Q: The target is a YgjP-like metallopeptidase domain-containing protein from an unclassified Halobacillus.

Target sequence: MANLQIGLEEIPYQLTRSEDYPFLKIYLDDLNGIYVSAPVRKTQQEIEGFLMKKKQWIDQKWKKLHNDLYKQTSPEEKTIMYLGRNYKVISYATEEPAASLLFNKGKFIFTYPSHYSTKDQETAFLQQEENWLKNRAEQKLKELTAISCEDNYRLGYKDKAAIYLNWRLIKRNKNQIQTIIDDLRNEKMY

Starting minibinder: MSKKKRKKKEMEKVLEEFREDIEKIPDPRKAEILRMFLKVLKRELENDNLEGVVEDSEFFLDNNPEFEDIVKKLLKKLEKIANQ

Predicted starting complex, target first:
């Protein structure tokens, strides 16, 4: 397992070198993420340069494979995908100094300081949504004996007996999450 | 005949034309590099991975910019078929 560092982002990938590989290729496995096939003559620097050049292609391909994990809602009718269901978000201004997001009675309540511009409201909402989902993923994936992680470009990985899951999987229903856990335990490739 | 099967047949024809173009290249080192590339594309097509034929051509071009003219010509034909 190798890692490409781009700024603060760390991108894991699996590298295979062979005399039989005539040029650098990338394969995105729906489960395990990025695989790089490299000729034996390619240096680590050349491999990393290739990955950086194809970063946008990787991002767009991964989002196409897992559209449900990255789909953004309409600004006019906000929703949050959670455990396979799409929940409505009700928004309103408050006198409180900070934005918040709560899940109550089957809906999300987003509140924001009354002085926020439309742009400030949207920025705050995206941050609150991500924070809420990450926190919930930590709790719910633990109930399924998995560890939530910050990974992008893979759904998870196995490390010894532990299963690590991309936090975005909290958007899928529990049966889908359990299937992914089982596949990672069995070291499946998709 | 399905759309995918028709596209596969069209891509096979384009790859055969490409093979013929490779054999006209006087530099044997360049020709061999392109034959290896063609072998990769044929394998993808045998596995019904039509998207992979286009993707591998883009990867090859990224790795081997000295072949830009011949590979871009090939890629245009493949993309046209893929987008039908």
């Amino acid at each position: 397992m190798a890692n490409l560092q781009i700024g603060l982002e760390e991108i894991p990938y699996q590298l295979t070198r062979s005399e039989d590989y005539p040029f650098l290729k990338i394969y995105l496995d729906d489960l395990n993420g990025i695989y790089v096939s490299a000729p034996v003559r390619k240096t680590q620097q050349e491999i990393e340069g290739f990955l950086m050049k194809k970063k946008q292609w990787i991002d767009q391909k991964w989002k196409k494979l897992h559209n449900d994990l990255y789909k953004q809602t309409s600004p006019e009718e906000k929703t949050i995908m959670y455990l396979g269901r799409n929940y409505k978000v009700i928004s309103y201004a408050t006198e409180e100094p900070a934005a918040s997001l709560l899940f109550n009675k089957g809906k999300f309540i987003f509140t924001y300081p009354s002085h926020y511009s439309t742009k400030d409201q949207e920025t705050a909402f995206l941050q609150q949504e991500e924070n809420w989902l990450k926190n919930r993923a930590e709790q719910k994936l633990k109930e399924l004996t998995a560890i939530s992680c910050e990974d992008n470009y893979r759904l998870g990985y196995k490390d010894k007996a532990a299963i690590y899951l991309n936090w975005r999987l909290i958007k899928r229903n529990k049966n889908q999450i359990q299937t992914i856990i089982d596949d990672l335990r069995n070291e499946k490739m998709y | 005949m399905s759309k995918k099967k028709r596209k596969k047949k069209e891509m096979e024809k384009v790859l055969e034309e490409f093979r013929e173009d490779i054999e006209k290249i006087p530099d044997p080192r360049k020709a061999e590099i392109l034959r290896m590339f063609l072998k990769v594309l044929k394998r993808e097509l045998e596995n019904d991975n039509l998207e992979g034929v286009v993707e591998d051509s883009e990867f090859f071009l990224d790795n081997n910019p000295e072949f830009e003219d011949i590979v871009k010509k090939l890629l245009k034909k493949l993309e046209k078929i893929a987008n039908q």

A: Every structure and binding effect here is computed rather than measured.

Q: The first variant makes two swaps in the binder, M36A and N63I. Met36 rests on the target's Pro22, while Asn63 touches its Phe23 and Leu24 and hydrogen-bonds to the Leu24 backbone. Is the prediction stronger binding, weaker binding or no change?

A: Much weaker binding, with no reliable bound structure. Alanine offers Pro22 less surface, and isoleucine's side chain cannot hydrogen-bond, so either swap could be responsible.

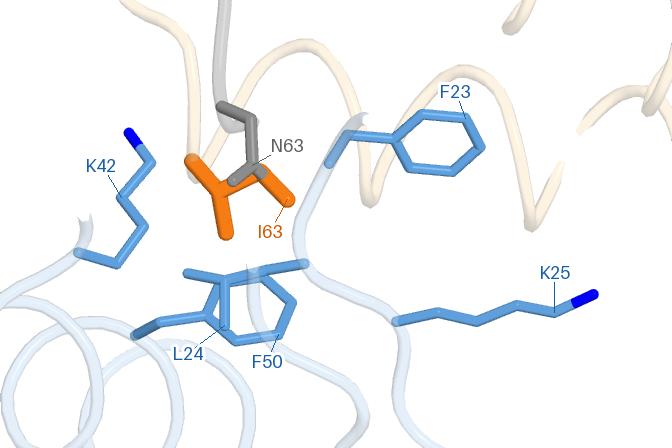
N63I near the target's Phe23, Leu24 and Phe50, with the old side chain gray, the new one orange and target residues blue. The close-ups each come from a single predicted structure, whose polar contacts are dashed; the description keeps to bonds found in a majority of the models.

Q: Next come E51G, E55A and D62N, on the binder's third helix. Both glutamates form salt bridges with the target's Lys61, and Glu55 also touches its Trp57. Asp62 pairs with the target's Lys53 and Lys54 and touches its Phe50. Is this variant expected to bind more or less avidly?

A: Far less avidly, and its placement is uncertain. Removing three negative charges opposite a lysine-rich helix probably costs attraction, and glycine may also loosen the binder's helix.

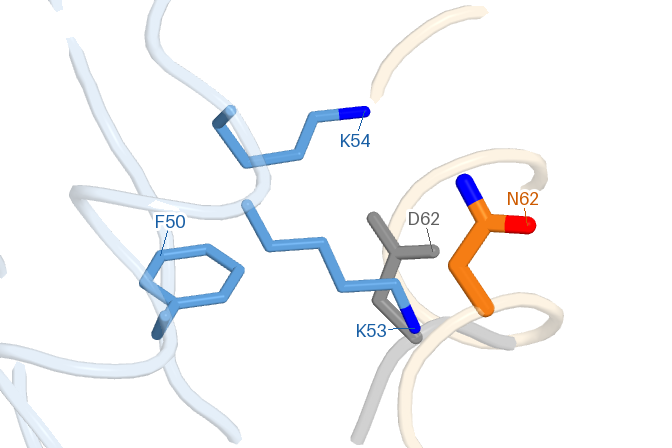
D62N, laid onto the earlier design's pose, with the target's Phe50, Lys53 and Lys54.

Q: Take E58R with F60W. The binder's Glu58 grazes the target's Trp57, and Phe60 lies against its Phe23. Does predicted binding drop?

A: Yes, it drops. Trp60 still meets Phe23, but Arg58 finds no lasting partner. The binder's Phe37 also loses Phe23, and its Glu55 loses Trp57. The larger ring may crowd its neighbors, or the new positive charge may disfavor the target's lysines.

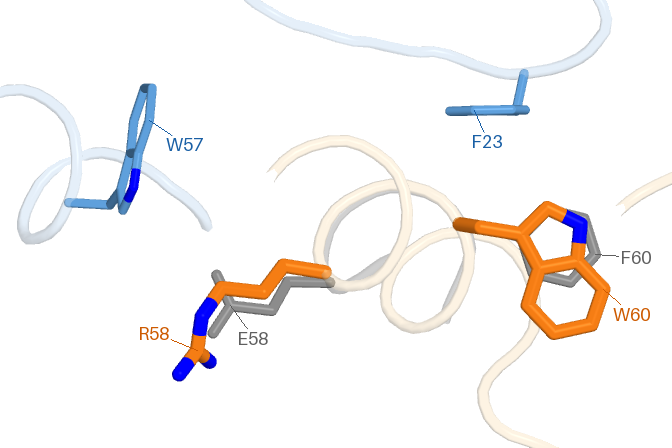
F60W and E58R with the target's Phe23 and Trp57.

Q: E55K and E58K reverse two binder charges. Glu55 contacts the target's Trp57 and Lys61, while Glu58 only brushes Trp57. Is computed binding unchanged?

A: No, it falls sharply, and no dependable pose emerges. Two lysines would face an already positive target helix, making repulsion a likely cause.

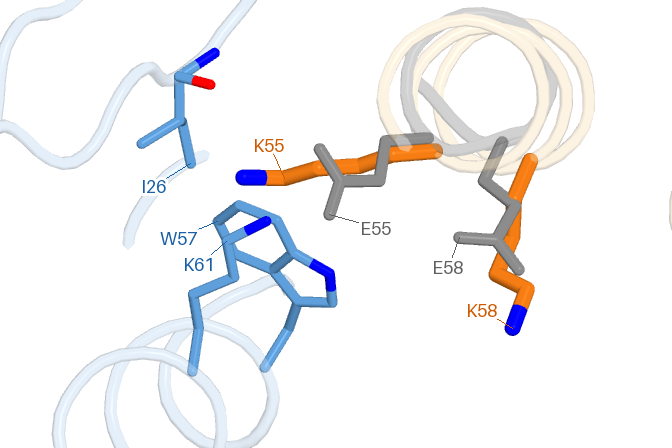
E55K and E58K, laid onto the earlier design's pose, with the target's Ile26, Trp57 and Lys61.

Q: Consider F59L with D62S. The binder's Phe59 nestles among the target's Phe23, Lys25, Ile26, Phe50, Lys54 and Trp57, and Asp62 bridges to its Lys53 and Lys54. Is the predicted effect on affinity enhancing, neutral or detrimental?

A: Strongly detrimental, with no trustworthy complex. Leucine is hydrophobic but probably cannot fill the space as a broad aromatic ring does. Serine also gives up the charge pairing, so the blame cannot be divided.

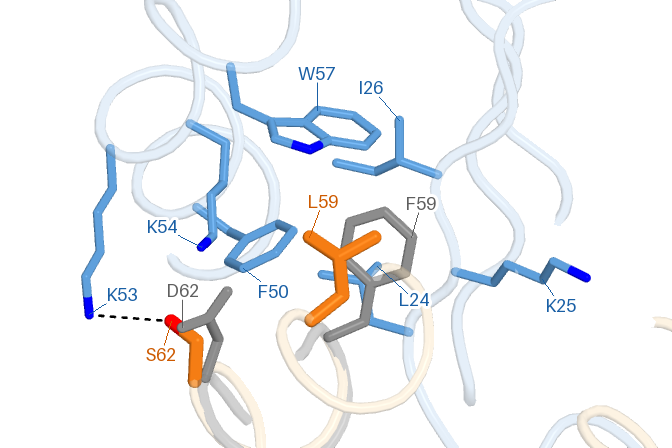
F59L and D62S among target residues including Ile26, Phe50, Lys54 and Trp57.

Q: Now E55K comes with D56E. The binder's Glu55 pairs with the target's Lys61, and Asp56 packs and pairs with its Lys25. Where does the prediction land: stronger, weaker or the same?

A: Much weaker, with the binding position unresolved. Lys55 again puts a positive charge opposite Lys61. Glu56 keeps its charge, and this combination cannot show whether its extra length matters.

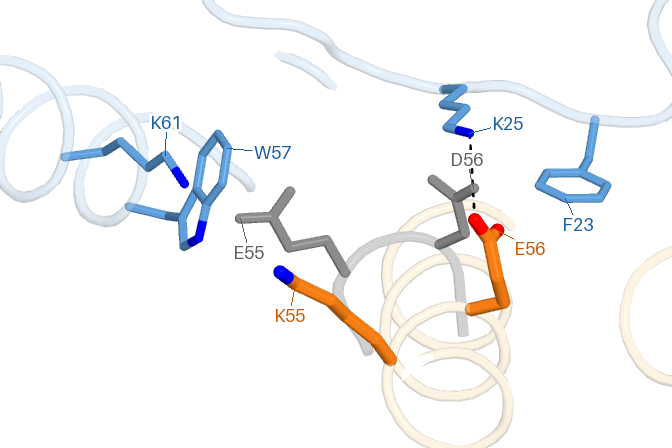
D56E and E55K with the target's Phe23, Lys25, Trp57 and Lys61.

Q: What about M36E, E51R and E55Q? The binder's Met36 covers the target's Pro22, and both glutamates engage its Lys61. Is modelled binding more or less avid than the working design's?

A: Far less avid, and no pose is convincing. Lys61 loses both acidic partners, one becoming positive. Glu36 may also sit badly near the target's acidic Glu19 and Asp20.

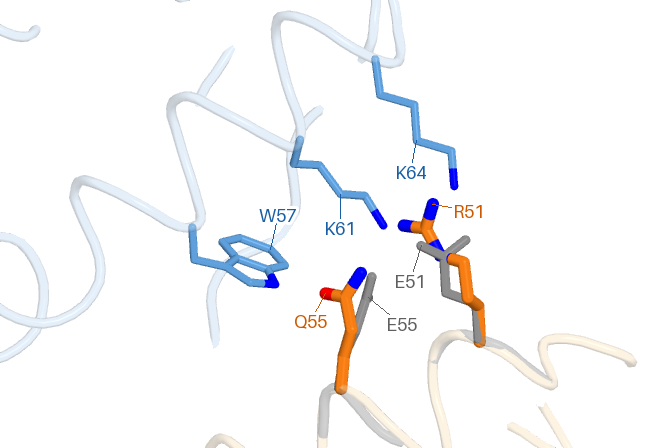
E55Q and E51R, laid onto the earlier design's pose, with the target's Trp57, Lys61 and Lys64.

Q: Another variant combines F37V, E51A and D56E. The binder's Phe37 touches the target's Phe23, while Glu51 and Asp56 pair with its Lys61 and Lys25 respectively. Does expected binding fall?

A: Yes, steeply, without a reliable structure to inspect. Valine may be too short to reach Phe23, and alanine cannot form a salt bridge. D56E again comes with other plausible causes. The working design is still the starting sequence.

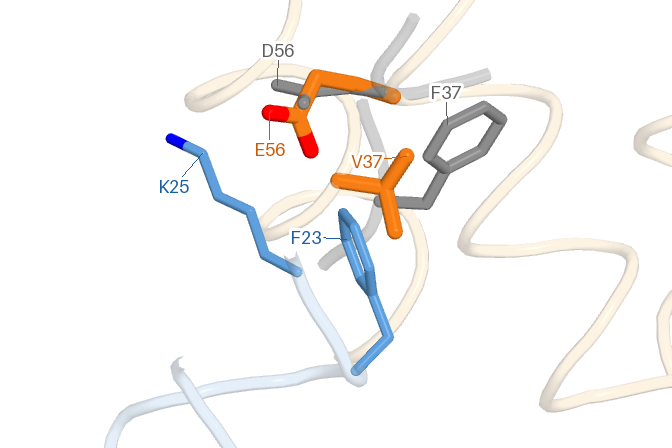
D56E and F37V with the target's Phe23 and Lys25.

Q: Next are M36R and E55D. The binder's Met36 leans on the target's Pro22, and Glu55 meets its Trp57 and Lys61. Do these swaps leave predicted binding unchanged?

A: No, it goes up, and this becomes the working design. Arg36 keeps the Pro22 contact and adds a hydrogen bond to the backbone of the target's Glu19. Asp55 retains both of glutamate's partners. Arginine's long stem and hydrogen-bonding tip offer a plausible explanation, although neither swap is tested alone.

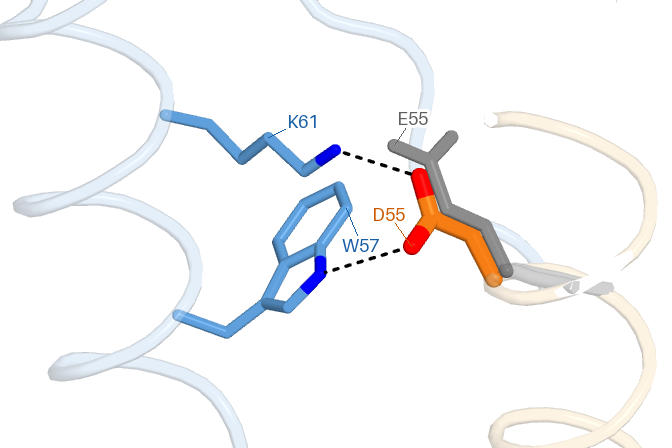
E55D with the target's Trp57 and Lys61.

Q: On that design come D55E, N63D and N64Q. The binder's Asp55 contacts the target's Trp57 and Lys61. Asn63 touches its Phe23 and Leu24, bonding to the Leu24 backbone, and Asn64, in a loop, skims Phe23. Is the computed effect enhancing, neutral or detrimental?

A: Enhancing, so these swaps carry forward with Arg36. Asp63 keeps asparagine's contacts, reaches the target's Phe50 and forms a salt bridge with its Lys42. Glu55 keeps the same partners, and Gln64 only grazes the target's Pro22 and Lys42. The binder's Asp62 trades its Lys53 salt bridge for a backbone hydrogen bond to that residue. Adding charge at 63 without changing shape may explain the gain, but that swap is not isolated.

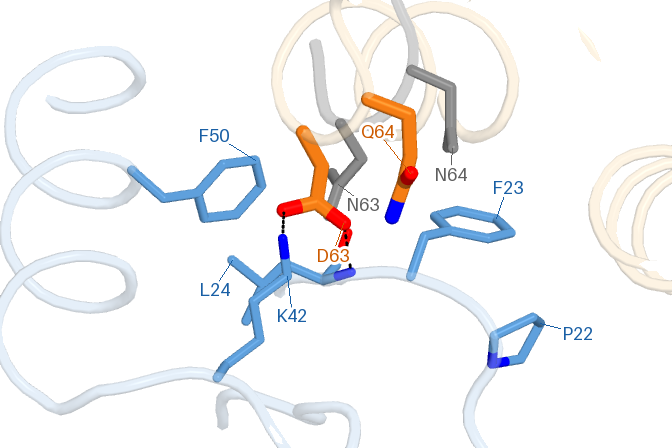
N63D and N64Q near the target's Phe23, Leu24, Lys42 and Phe50.

Q: Now take R36M, F37Y and D63E. The binder's Arg36 contacts the target's Glu19 and Pro22, and Phe37 its Phe23. Asp63 engages its Phe23, Leu24, Lys42 and Phe50. Stronger, weaker or unchanged, by prediction?

A: Weaker. Met36 loses the Glu19 bond, while Tyr37 still touches Phe23. Glu63 keeps the Leu24 hydrogen bond and Lys42 bridge and adds a bridge to the target's Arg41, but stops packing against Leu24 and Phe50. The binder's Asp62 regains its Lys53 bridge but loses Phe50 and its backbone bond, and Asp56 leaves Phe23. Extra salt bridges apparently do not make up for the lost fit.

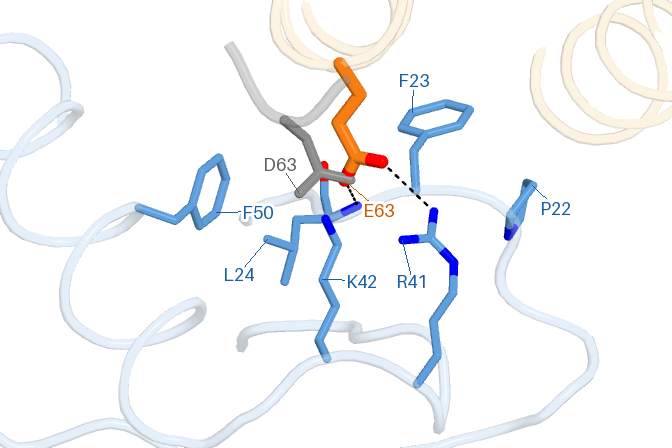
D63E near the target's Leu24, Arg41, Lys42 and Phe50.

Q: F37Q and F59Q replace two binder rings. Phe37 meets the target's Phe23, and Phe59 sits in the pocket lined by its Phe23, Ile26, Phe50 and Trp57. Is expected binding more or less avid?

A: Far less avid. Gln37 still touches Phe23. Gln59 gains a hydrogen bond to the Ile26 backbone but loses the target's Phe23, Lys54 and Trp57. The binder's Val40 and Asp56 also lose contact with Pro22 and Phe23 respectively. A polar bond seems a poor exchange for aromatic packing here.

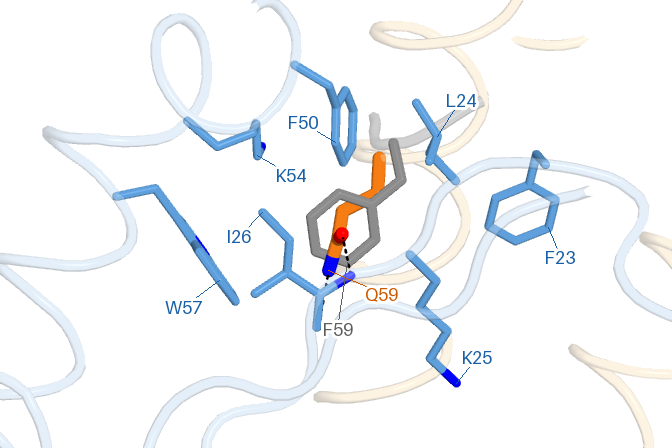
F59Q among target residues including Phe23, Ile26, Phe50 and Trp57.

Q: Consider F37M, D56S and D63F. The binder's Phe37 and Asp56 both touch the target's Phe23, and Asp56 pairs with its Lys25. Asp63 bonds to its Leu24 backbone and Lys42. Does modelled binding drop?

A: Yes, greatly. Met37 and Ser56 keep touching Phe23, but the Lys25 salt bridge becomes a hydrogen bond. Phe63 lies against Leu24 and Phe50, losing Phe23 and both polar links. The binder's Asp62 also loses Phe50 and its bond to Lys53. Hydrophobic bulk probably cannot replace these polar interactions.

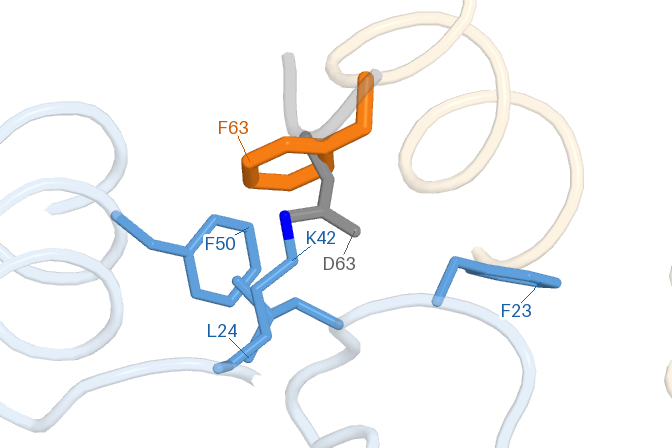
D63F with the target's Phe23, Leu24, Lys42 and Phe50.

Q: Then come E58Y, D62E and D63R. The binder's Glu58 now brushes the target's Lys54, Asp62 contacts its Phe50, Lys53 and Lys54, and Asp63 pairs with its Lys42. Does predicted binding stay the same?

A: No, it goes far down, and the pose becomes uncertain. Arg63 would put a positive charge near Lys42, a likely penalty, though the other swaps may contribute.

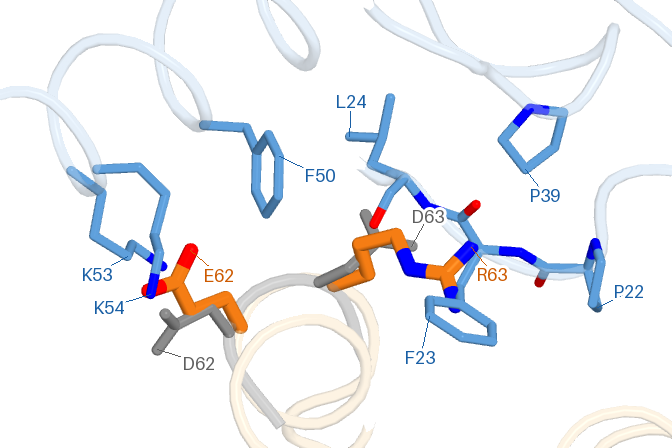
D63R and D62E, laid onto the earlier design's pose, near the target's Leu24, Phe50, Lys53 and Lys54.

Q: How about E58L with D62P? The binder's Glu58 lightly touches the target's Lys54, while Asp62 pairs with that lysine and hydrogen-bonds through the backbone to its Lys53. Is the expected effect enhancing, neutral or detrimental?

A: Severely detrimental, with no credible bound arrangement. Both swaps remove negative charge near Lys54, and proline may distort the helix that carries most of the binder's contacts.

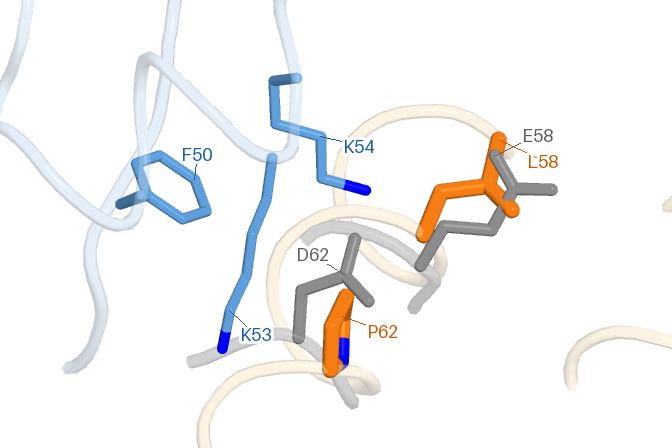
D62P and E58L with the target's Phe50, Lys53 and Lys54.

Q: Take V40N, E51N and F60Y. The binder's Val40 touches the target's Pro22 and Phe23, Glu51 pairs with its Lys61, and Phe60 meets Phe23. Is computed binding stronger, weaker or unchanged?

A: Much weaker. Asn40 and Tyr60 touch Phe23, but Asn40 loses Pro22, and Asn51 has no stable partner. The binder's Arg36 loses both Glu19 and Pro22, and its Asp63 loses Phe23. Added polarity may unsettle the packing around this target loop, on top of the missing salt bridge.

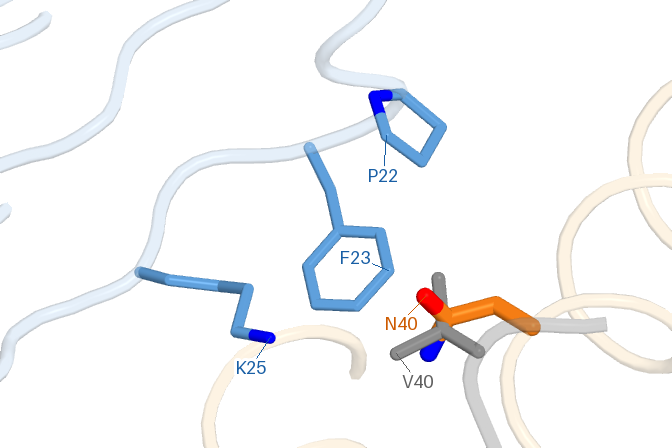
V40N with the target's Pro22, Phe23 and Lys25.

Q: A31R and A82Y change the binder's second and fourth helices, where neither alanine makes lasting target contact. Is predicted binding more or less avid?

A: About equally avid, so the working design stays. Neither new side chain settles against the target, which probably explains the lack of effect.

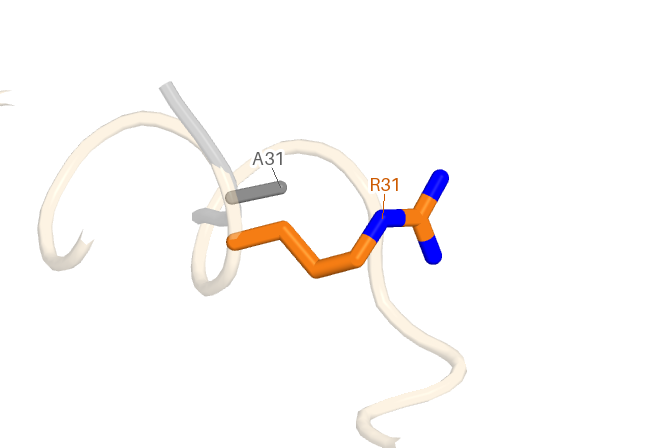
A31R, with no target residue close enough to be drawn.

Q: Which design comes out best overall?

A: The one carrying M36R, N63D and N64Q, with position 55 back at glutamate. It is predicted to bind far better than the start, and its interface is modelled with confidence.

Final sequence: MSKKKRKKKEMEKVLEEFREDIEKIPDPRKAEILRRFLKVLKRELENDNLEGVVEDSEFFLDDQPEFEDIVKKLLKKLEKIANQ

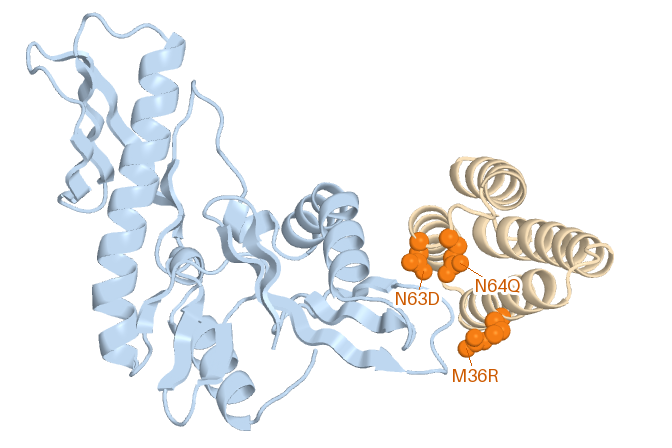
The whole final complex, with the target pale blue, the binder pale orange and side chains that differ from the start as orange spheres.

Q: What does this target want from a binder?

A: The predictions favor a hydrophobic center bordered by acids, though the grouped swaps make individual preferences tentative. The binder's Phe59 fills the pocket formed by the target's Phe23, Ile26, Phe50 and Trp57, while its Phe37, Val40 and Phe60 cover Phe23, with Val40 also reaching Pro22.

Around that center, the binder's acids meet target lysines: Glu44 and Asp56 at Lys25, Glu51 and either glutamate or aspartate at position 55 at Lys61, and Asp62 at Lys54. Position 63 appears best served by a short acid that reaches both Lys42 and the Leu24 backbone. Position 36 seems to suit arginine, which lies along Pro22 and bonds to the Glu19 backbone.

The predictions argue against removing or reversing the third helix's negative charges, putting proline in that helix, shrinking the central side chains or making them polar, and placing hydrophobic residues at position 63.